# Editing a nanobody against an Acinetobacter IraD/Gp25-like protein

The target is an IraD/Gp25-like domain-containing protein from Acinetobacter.

Target sequence: MMSCSTGQLLQDEIDSIQQSLTDILSTPLNLRIMRRNYGSRLADLIDQPVNDALIVQLYSAIYTPILRWENRISIEKIAVSNISSGGLMIDLEAVHLLSGQSLNLNIPLKMGAIA

Starting nanobody, numbered sequentially along the chain: DVQLVESGGGLVQAGGSLRVSCAASGRNPNFIYLGWFRQAPGKEREFVAAINLVLDIEYYADSVKGRFTISRDSAKNTVYLQMNSLKPEDTAVYYCAALNYLYLRGLPDPASWQYWGQGTQVTVSS

A model of the two together, with the target as the first chain:
């Protein structure tokens, strides 16, 4: 039997964090009746023409809801790429607070039509 | 590609003022931080001032607080460093620098900054 229970539990926690971040960032604000400020403006923003002001707004729309809703990590770095009306890629560097482990999370977000 | 070009350096007497500027050009630079570093002869490059455009926060090294002011002109893609009450210790090559990612725990180390200008010499005579 492979003894990976501690490692598997941490990986399950990391997967849970990744799913939580994806859910937070892909959920439009005001969808949840009991949590109206859950989610982000991200989908609304990526439909707009790309310019410097939009880039600043995109970063704000990412960090604010993560700080509010995902308390298991401390984010250190956010980078955004591949910005289009169809989606974007978010790369996060963070620290898992309970374990102290550094995390590198890649969060592809698809916005708009799905096949 | 992205270019940063500094200007406005020169000679100034102690107690005087000087304004250096940095013009950014290139396709979609998307900078999140714009800032200034300096390097005196025989010394390591050191942080001077920066602005975080997402958090709207200005940062200053303790040695320049109250004397230097960072600002920008978004219409011209230009950042400025107004340097007042200059001292001979401020003599250095001043470099403009930029990052296109958000760092939430203060400023990244100087080695982590992605884009650098060629520098402009500031000399403060006594």
């Amino acid at each position: 039997m492979m003894s990976c229970s501690t490692g598997q539990l941490l990986q399950d926690e990391i997967d849970s964090i990744q799913q939580s971040l994806t859910d937070i960032l892909s959920t439009p604000l005001n969808l949840r009746i009991m949590r109206r400020n859950y989610g982000s403006r991200l989908a609304d923003l990526i439909d707009q023409p790309v310019n410097d002001a939009l880039i600043v707004q995109l970063y704000s729309a990412i960090y604010t809801p993560i700080l509010r809703w995902e308390n298991r990590i401390s984010i250190e770095k956010i980078a955004v790429s591949n910005i289009s009306s169809g989606g974007l890629m978010i790369d996060l560097e963070a620290v898992h607070l309970l374990s102290g482990q550094s995390l590198n999370l890649n969060i592809p977000l698809k916005m708009g039509a799905i096949a | 590609d992205v270019q940063l070009v500094e200007s406005g350096g020169g000679l100034v007497q102690a107690g005087g003022s000087l304004r250096v500027s940095c013009a950014a050009s290139g396709r979609n630079p998307n900078f999140i931080y714009l800032g200034w570093f300096r390097q005196a002869p025989g010394k390591e490059r050191e942080f001077v001032a920066a602005i975080n455009l997402v958090l709207d926060i200005e940062y200053y090294a303790d040695s320049v607080k109250g004397r230097f002011t960072i600002s920008r002109d978004s219409a011209k893609n230009t950042v400025y460093l107004q340097m007042n009450s200059l001292k001979p210790e401020d003599t250095a090559v001043y470099y403009c620098a930029a990052l296109n990612y958000l760092y939430l725990r203060g400023l990244p180390d100087p080695a982590s900054w992605q884009y650098w200008g060629q520098g402009t010499q500031v000399t403060v005579s006594s």

All structures and changes in binding described here come from computation, not measurement.

## The loops around target Tyr59 and Tyr63

The starting nanobody serves as the template, the best design so far, and the first mutant carries p.Leu55Ile. In CDR2, Leu55 only grazes target Tyr63. The mutant is predicted to underperform the template in binding. It has no reliable modelled placement on the target, and so faint an original contact does not explain why.

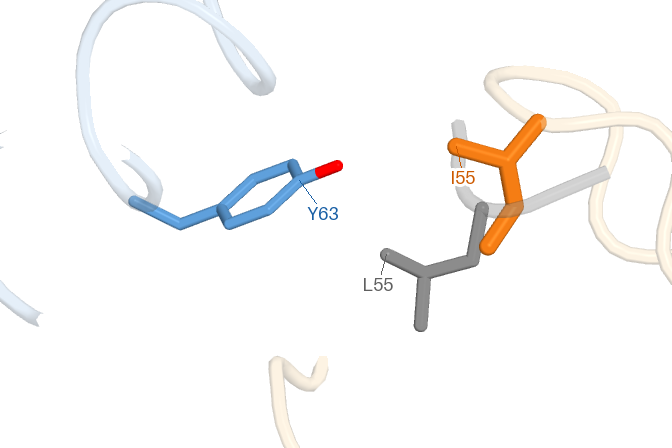
The p.Leu55Ile mutant is laid onto the template's pose near target Tyr63, with the old side chain gray, the new one orange and target residues blue. In every panel, a dashed line is a polar contact in that particular model; the text follows the consensus of the predictions, so the two can differ.

The edit p.Tyr103Phe removes the hydroxyl from a CDR3 ring that rests against target Lys77. If it is made, the binder is expected to bind worse. The complex becomes uncertain, for no reason evident from the contacts.

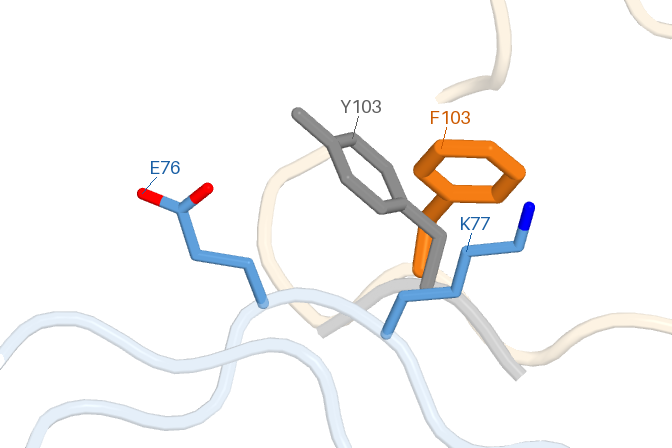
The p.Tyr103Phe edit is shown with target Glu76 and Lys77.

In CDR3, p.Leu102Trp replaces a leucine that nestles against target Tyr59, Tyr63 and Ile78 and forms a backbone-to-backbone hydrogen bond with Ile78. Next to the template, this mutant is predicted to bind worse. No dependable pose emerges, perhaps because the bulky indole cannot fit where leucine does while the backbones stay paired.

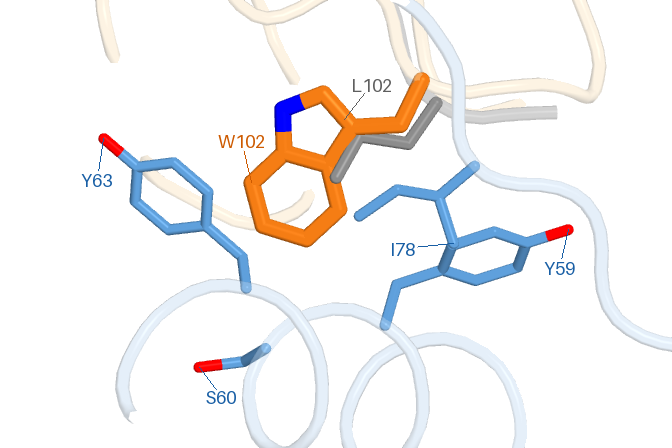
The p.Leu102Trp edit is shown with target Tyr59, Ser60, Tyr63 and Ile78.

The pair p.Leu102Phe/p.Leu104Ile alters that leucine along with Leu104, which touches target Tyr63 and Ile75 and pairs its backbone with target Glu76. Predicted binding falls below the template's. The binding mode is unresolved. Both new residues remain hydrophobic, so shape may be the problem, but either edit could be responsible.

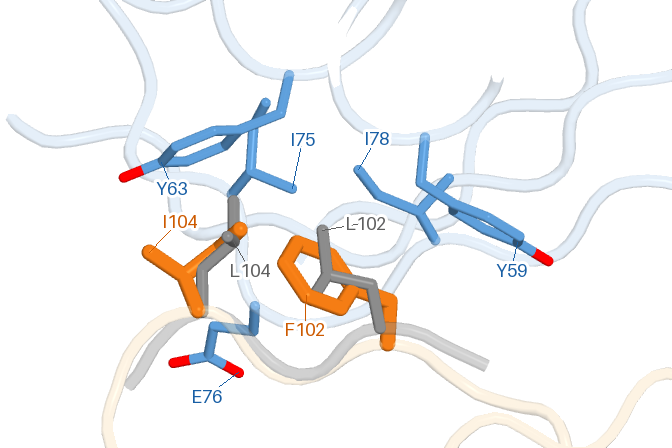
The p.Leu102Phe/p.Leu104Ile edits are shown with target Tyr59, Tyr63, Ile75, Glu76 and Ile78.

With p.Ile32Lys, a charge replaces a CDR1 side chain that lies against target Tyr59. If this edit is made, binding is expected to weaken. The mutant cannot be placed with confidence; plausibly, lysine's charged tip suits this surface less well than a compact hydrophobic group.

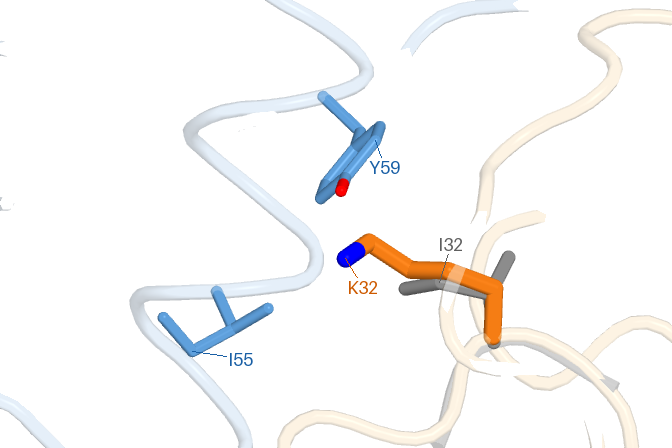
The p.Ile32Lys mutant is laid onto the template's pose beside target Ile55 and Tyr59.

The edit p.Val54Met lengthens a CDR2 residue seated against Val56, Tyr59 and Tyr63 of the target's helix. Compared with the template, the mutant is predicted to bind worse. Its pose is uncertain, and the space may simply suit a short, branched side chain better.

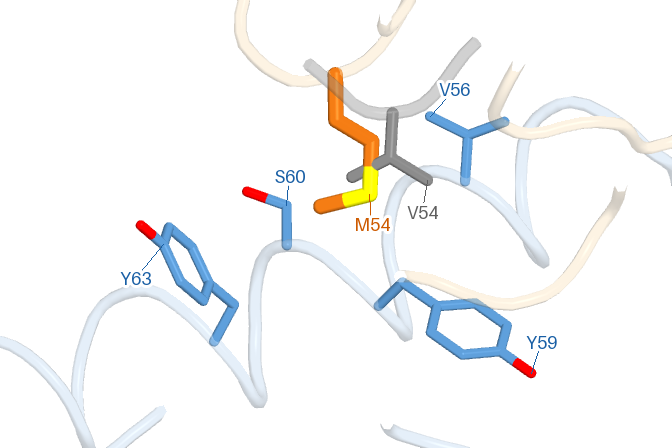
The p.Val54Met edit is shown with target Val56, Tyr59, Ser60 and Tyr63.

In p.Ile57Lys/p.Leu102Met, CDR2's Ile57 has no lasting target contact, whereas Leu102 sits against target Tyr59, Tyr63 and Ile78. The mutant trails the template in predicted binding and yields no trustworthy complex. A preference for leucine's shape would fit every substitution at 102, although Lys57 may also contribute. The starting design remains the template.

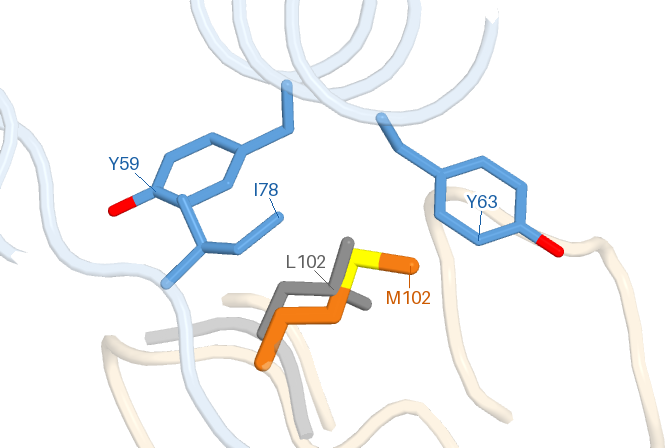
The p.Leu102Met edit is shown with target Tyr59, Tyr63 and Ile78.

## Around target Asp52 and Lys77

The next mutant is p.Leu53Phe/p.Tyr103Arg. Leu53 in CDR2 brushes target Val56, and Tyr103 leans on target Lys77. If both edits are made, the binder is expected to bind better, so this mutant becomes the template. Phe53 still only brushes Val56, while Arg103 lightly touches target Glu76 and Lys77. These faint contacts do not explain the gain, and neither edit can claim it alone.

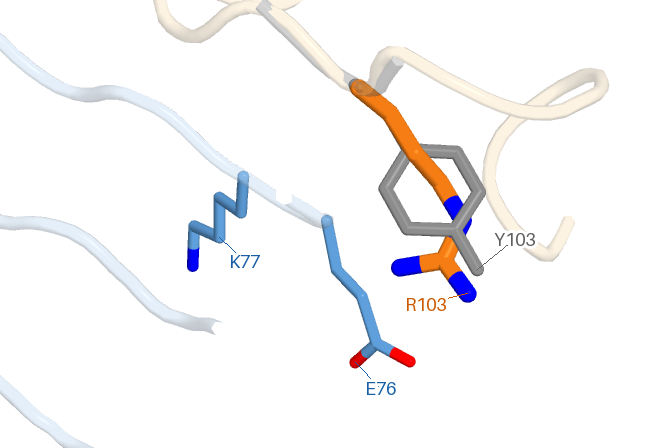
The p.Tyr103Arg edit is shown with target Glu76 and Lys77.

In p.Asn30Gln/p.Asn100His, CDR1's Asn30 contacts target Ile55, and CDR3's Asn100 hydrogen-bonds through its backbone to target Tyr59. Next to the template, the mutant is predicted to bind worse. Gln30 and His100 keep those same interactions, leaving the decline unexplained.

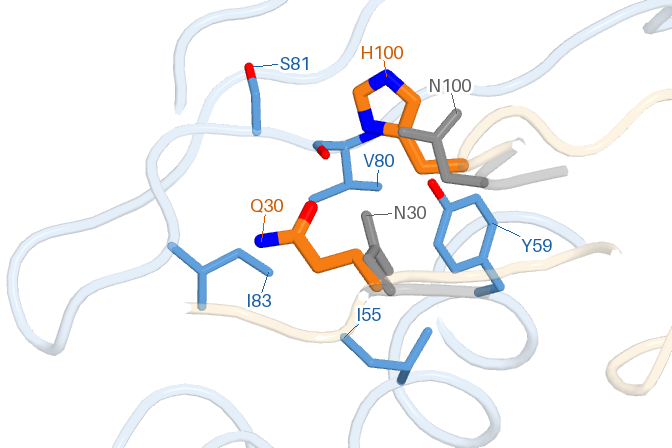
The p.Asn30Gln/p.Asn100His edits are shown with target Ile55, Tyr59, Val80, Ser81 and Ile83.

The single edit p.Asn30Tyr puts an aromatic ring in place of the small amide beside target Ile55. The mutant's predicted binding outperforms the template's, and it is carried forward. Tyr30 keeps the Ile55 contact, spreads over target Val50, Asn51 and Asp52, and hydrogen-bonds to the Val50 backbone. The ring probably helps by covering a loop and the start of a helix that asparagine cannot reach.

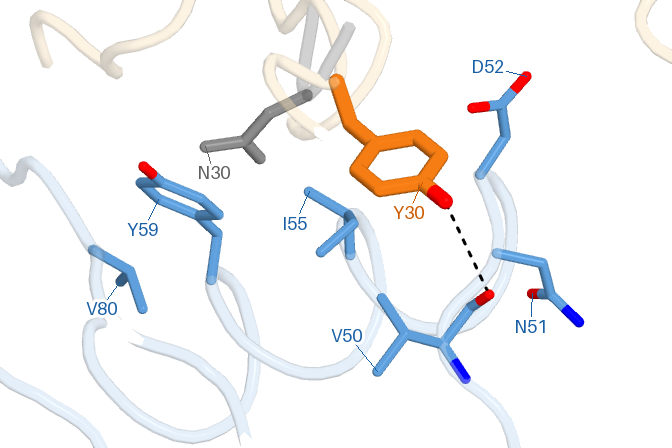
The p.Asn30Tyr edit is shown with target Val50, Asn51, Asp52, Ile55, Tyr59 and Val80.

The edit p.Arg103Met removes a charge that only skims target Glu76, Lys77 and Glu93. If it is made, the binder is expected to bind about equally well, and the template stays. Met103 settles against Lys77. That contact may offset whatever attraction arginine has for the glutamates, so a positive charge seems dispensable here.

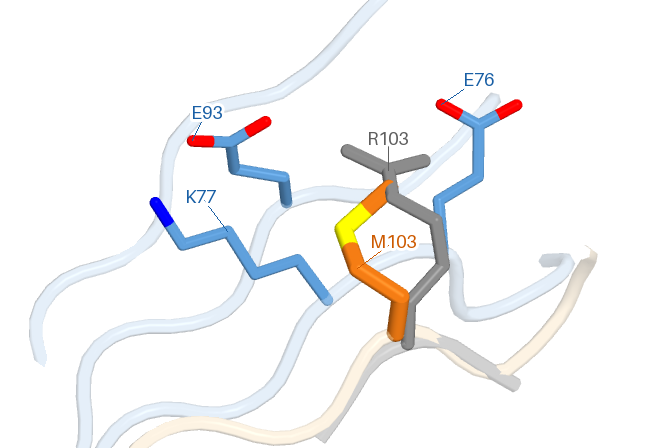
The p.Arg103Met edit is shown with target Glu76, Lys77 and Glu93.

In p.Leu34Tyr/p.Phe53Arg, CDR1's Leu34 has no consistent target contact, and Phe53 grazes target Val56. Relative to the template, the mutant is predicted to bind better, and it becomes the new template. Arg53 forms a salt bridge with target Asp52, hydrogen-bonds to its backbone and lies against Val56, while Tyr34 just reaches Asp52. Elsewhere, the binder's framework Arg72 gains a salt bridge to Asp52, its Asn28 meets target Val50, and its Ile32 meets target Ile55. Arginine suits this site because its charged tip can pair with the aspartate while its stem covers hydrophobic surface. That is a likely source of the gain, though the edits are not tested separately.

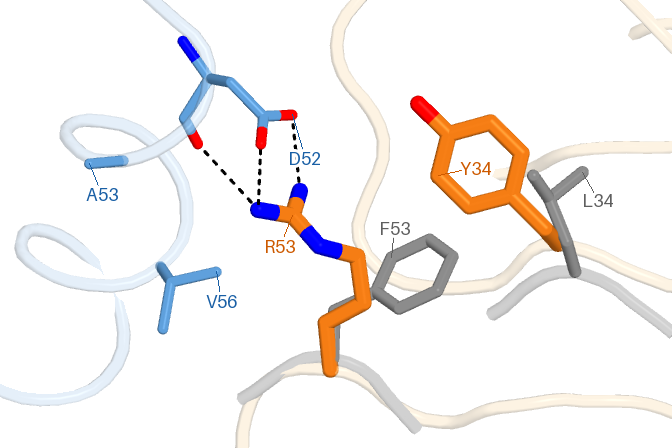
The p.Leu34Tyr/p.Phe53Arg edits are shown with target Asp52, Ala53 and Val56.

The pair p.Asn100Arg/p.Arg103Tyr replaces Asn100, whose backbone bonds to target Tyr59, and Arg103, which skims target Glu76, Lys77 and Glu93. The mutant surpasses the template in predicted binding and takes its place. Arg100 keeps the backbone bond, the restored Tyr103 rests on Lys77, and binder Asn28 loses its contact with target Val50. A ring against lysine's long side chain is a reasonable match, but methionine makes that contact too without a predicted gain, so the cause remains unclear.

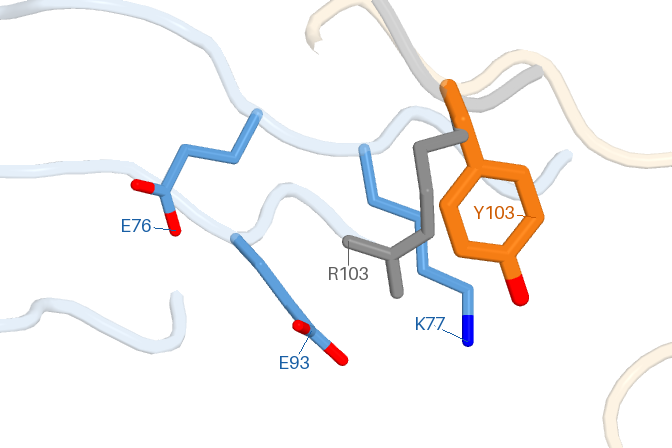
The p.Arg103Tyr edit is shown with target Glu76, Lys77 and Glu93.

## CDR3 along target Ile75 and Glu76

In p.Arg105Gly/p.Pro110Glu, Arg105 lies against target Glu76 and forms a salt bridge with it, while Pro110 has no stable contact. If these edits are made, binding is expected to stay about the same, and the template is kept. Gly105 loses the bridge and only grazes Glu76, and Glu110 finds no steady partner. The bridge may be worth little, as is common for ion pairs exposed to water, unless Glu110 compensates indirectly.

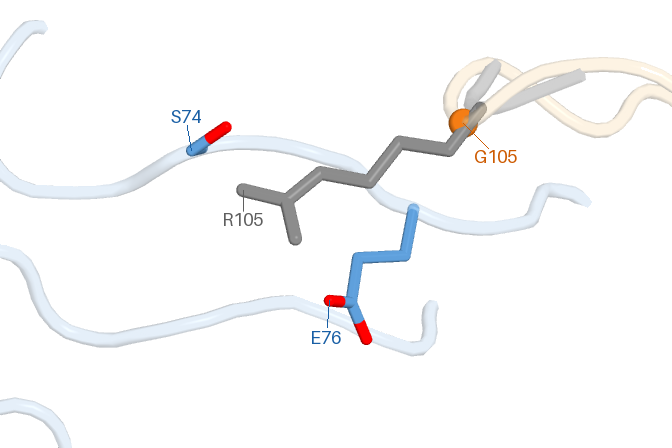
The p.Arg105Gly edit is shown with target Ser74 and Glu76.

The mutant p.Leu104Ile/p.Gly106Arg changes Leu104, which contacts target Tyr63, Ile75 and Glu76 and pairs with the Glu76 backbone, and Gly106, which has no regular contact. Next to the template, it is predicted to bind about equally well and is not adopted. Ile104 preserves leucine's interactions, Arg106 makes no lasting contact, and binder Arg105 adds a hydrogen bond to target Ser74. Either branched hydrophobic residue appears to serve at 104. This casts suspicion on Phe102 in the earlier p.Leu102Phe/p.Leu104Ile mutant, although the templates differ.

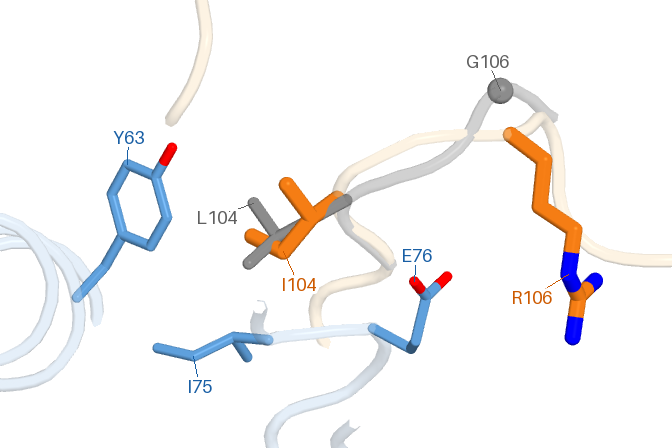
The p.Leu104Ile/p.Gly106Arg edits are shown with target Tyr63, Ile75 and Glu76.

With p.Tyr103Gln/p.Leu104Arg, polar side chains replace the ring against target Lys77 and the leucine against target Tyr63, Ile75 and Glu76. Predicted binding falls far below the template's. Gln103 makes only glancing contact with Glu76 and Lys77. Arg104 keeps the contact and backbone bond with Glu76 and adds a salt bridge, but leaves Tyr63 and Ile75. Binder Val54 also shifts from target Val56 to Ser60. The new ion pair probably cannot make up for the lost hydrophobic contact, though both edits may share the cost.

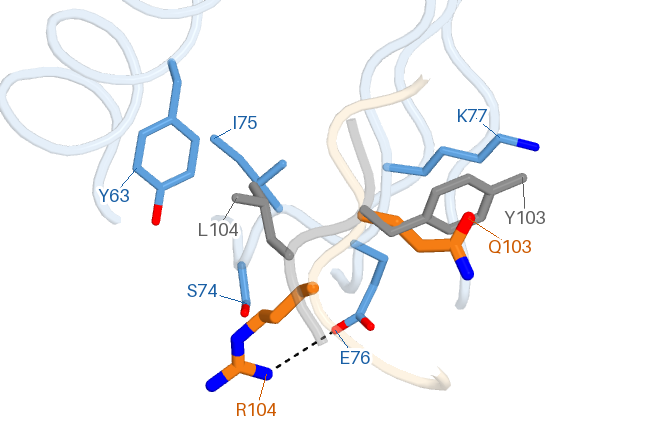
The p.Tyr103Gln/p.Leu104Arg edits are shown with target Tyr63, Ser74, Ile75, Glu76 and Lys77.

## CDR1 beside target Ile55

In p.Ile32Thr/p.Arg100Tyr, Ile32 spans target Ile55 and Tyr59, and the Arg100 backbone bonds to Tyr59. If both edits are made, the binder is expected to bind far worse. Thr32 touches Tyr59 but no longer Ile55, while Tyr100 retains the backbone bond. Binder Val54 loses its contact with target Val56, and binder Leu104 no longer presses against target Glu76. The smaller, more polar threonine may loosen the fit against the helix, but Tyr100 could also be responsible.

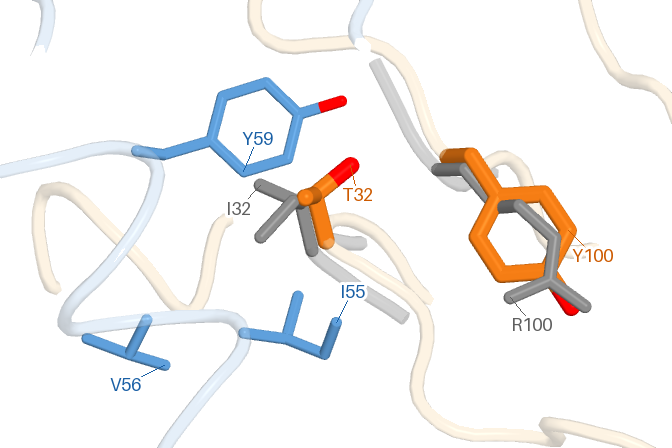
The p.Ile32Thr/p.Arg100Tyr edits are shown with target Ile55, Val56 and Tyr59.

The edit p.Tyr30Asn restores the starting residue where the ring covers target Val50, Asn51, Asp52 and Ile55. Next to the template, the mutant is predicted to bind far worse. Asn30 reaches only Ile55. Binder Ile32 also loses Ile55, and binder Leu104 sits less closely against target Glu76, suggesting that the ring steadies the wider interface. Tyrosine is thus favored over asparagine in two different backgrounds.

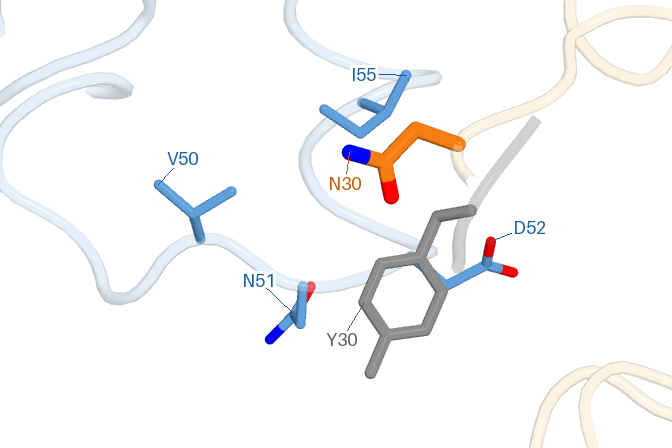
The p.Tyr30Asn edit is shown with target Val50, Asn51, Asp52 and Ile55.

## The whole interface

The best design is the template established by p.Asn100Arg/p.Arg103Tyr. It differs from the start by p.Asn30Tyr/p.Leu34Tyr/p.Leu53Arg/p.Asn100Arg, is predicted to bind far better, and has a confidently modelled interface.

Final sequence: DVQLVESGGGLVQAGGSLRVSCAASGRNPYFIYYGWFRQAPGKEREFVAAINRVLDIEYYADSVKGRFTISRDSAKNTVYLQMNSLKPEDTAVYYCAALRYLYLRGLPDPASWQYWGQGTQVTVSS

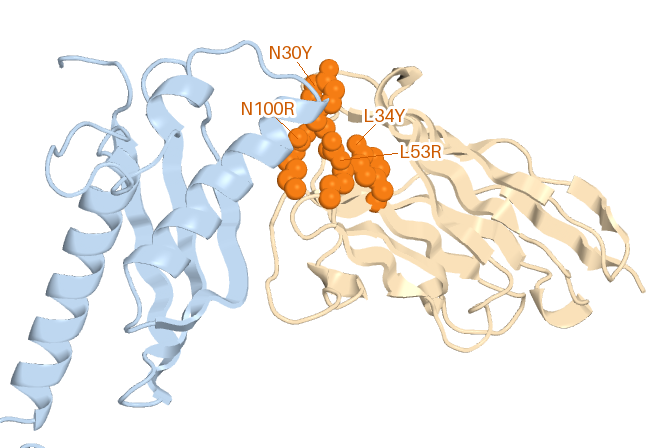
The final complex shows the target in pale blue and the binder in pale orange, with side chains that differ from the start as orange spheres.

The predictions favor a binder that covers the target's helix from Asp52 to Tyr63 and pairs its CDR3 backbone with target Glu76 and Ile78. The clearest preference is tyrosine at binder position 30, spread over target Val50, Asn51, Asp52 and Ile55. Arg53, supported by framework Arg72, complements target Asp52, although its benefit is seen only together with Tyr34.

Along the helix, the predictions favor the branched hydrophobic binder residues Ile32, Val54 and Leu55. In CDR3 they favor leucine at 102, against target Tyr59 and Ile78, and leucine or isoleucine at 104, against target Tyr63 and Ile75. Binder Tyr101 rests on target Lys77 and Ala79 but is never varied. The best design pairs Arg100 with Tyr103, though neither is isolated, and the salt bridge from Arg105 appears optional.

The predictions argue against a small amide at binder position 30, extra bulk at 54 or 102, and even the subtle changes to isoleucine at 55 or phenylalanine at 103. They also discourage polar or charged replacements at 32 and 104, where preserving hydrophobic contact appears to matter most.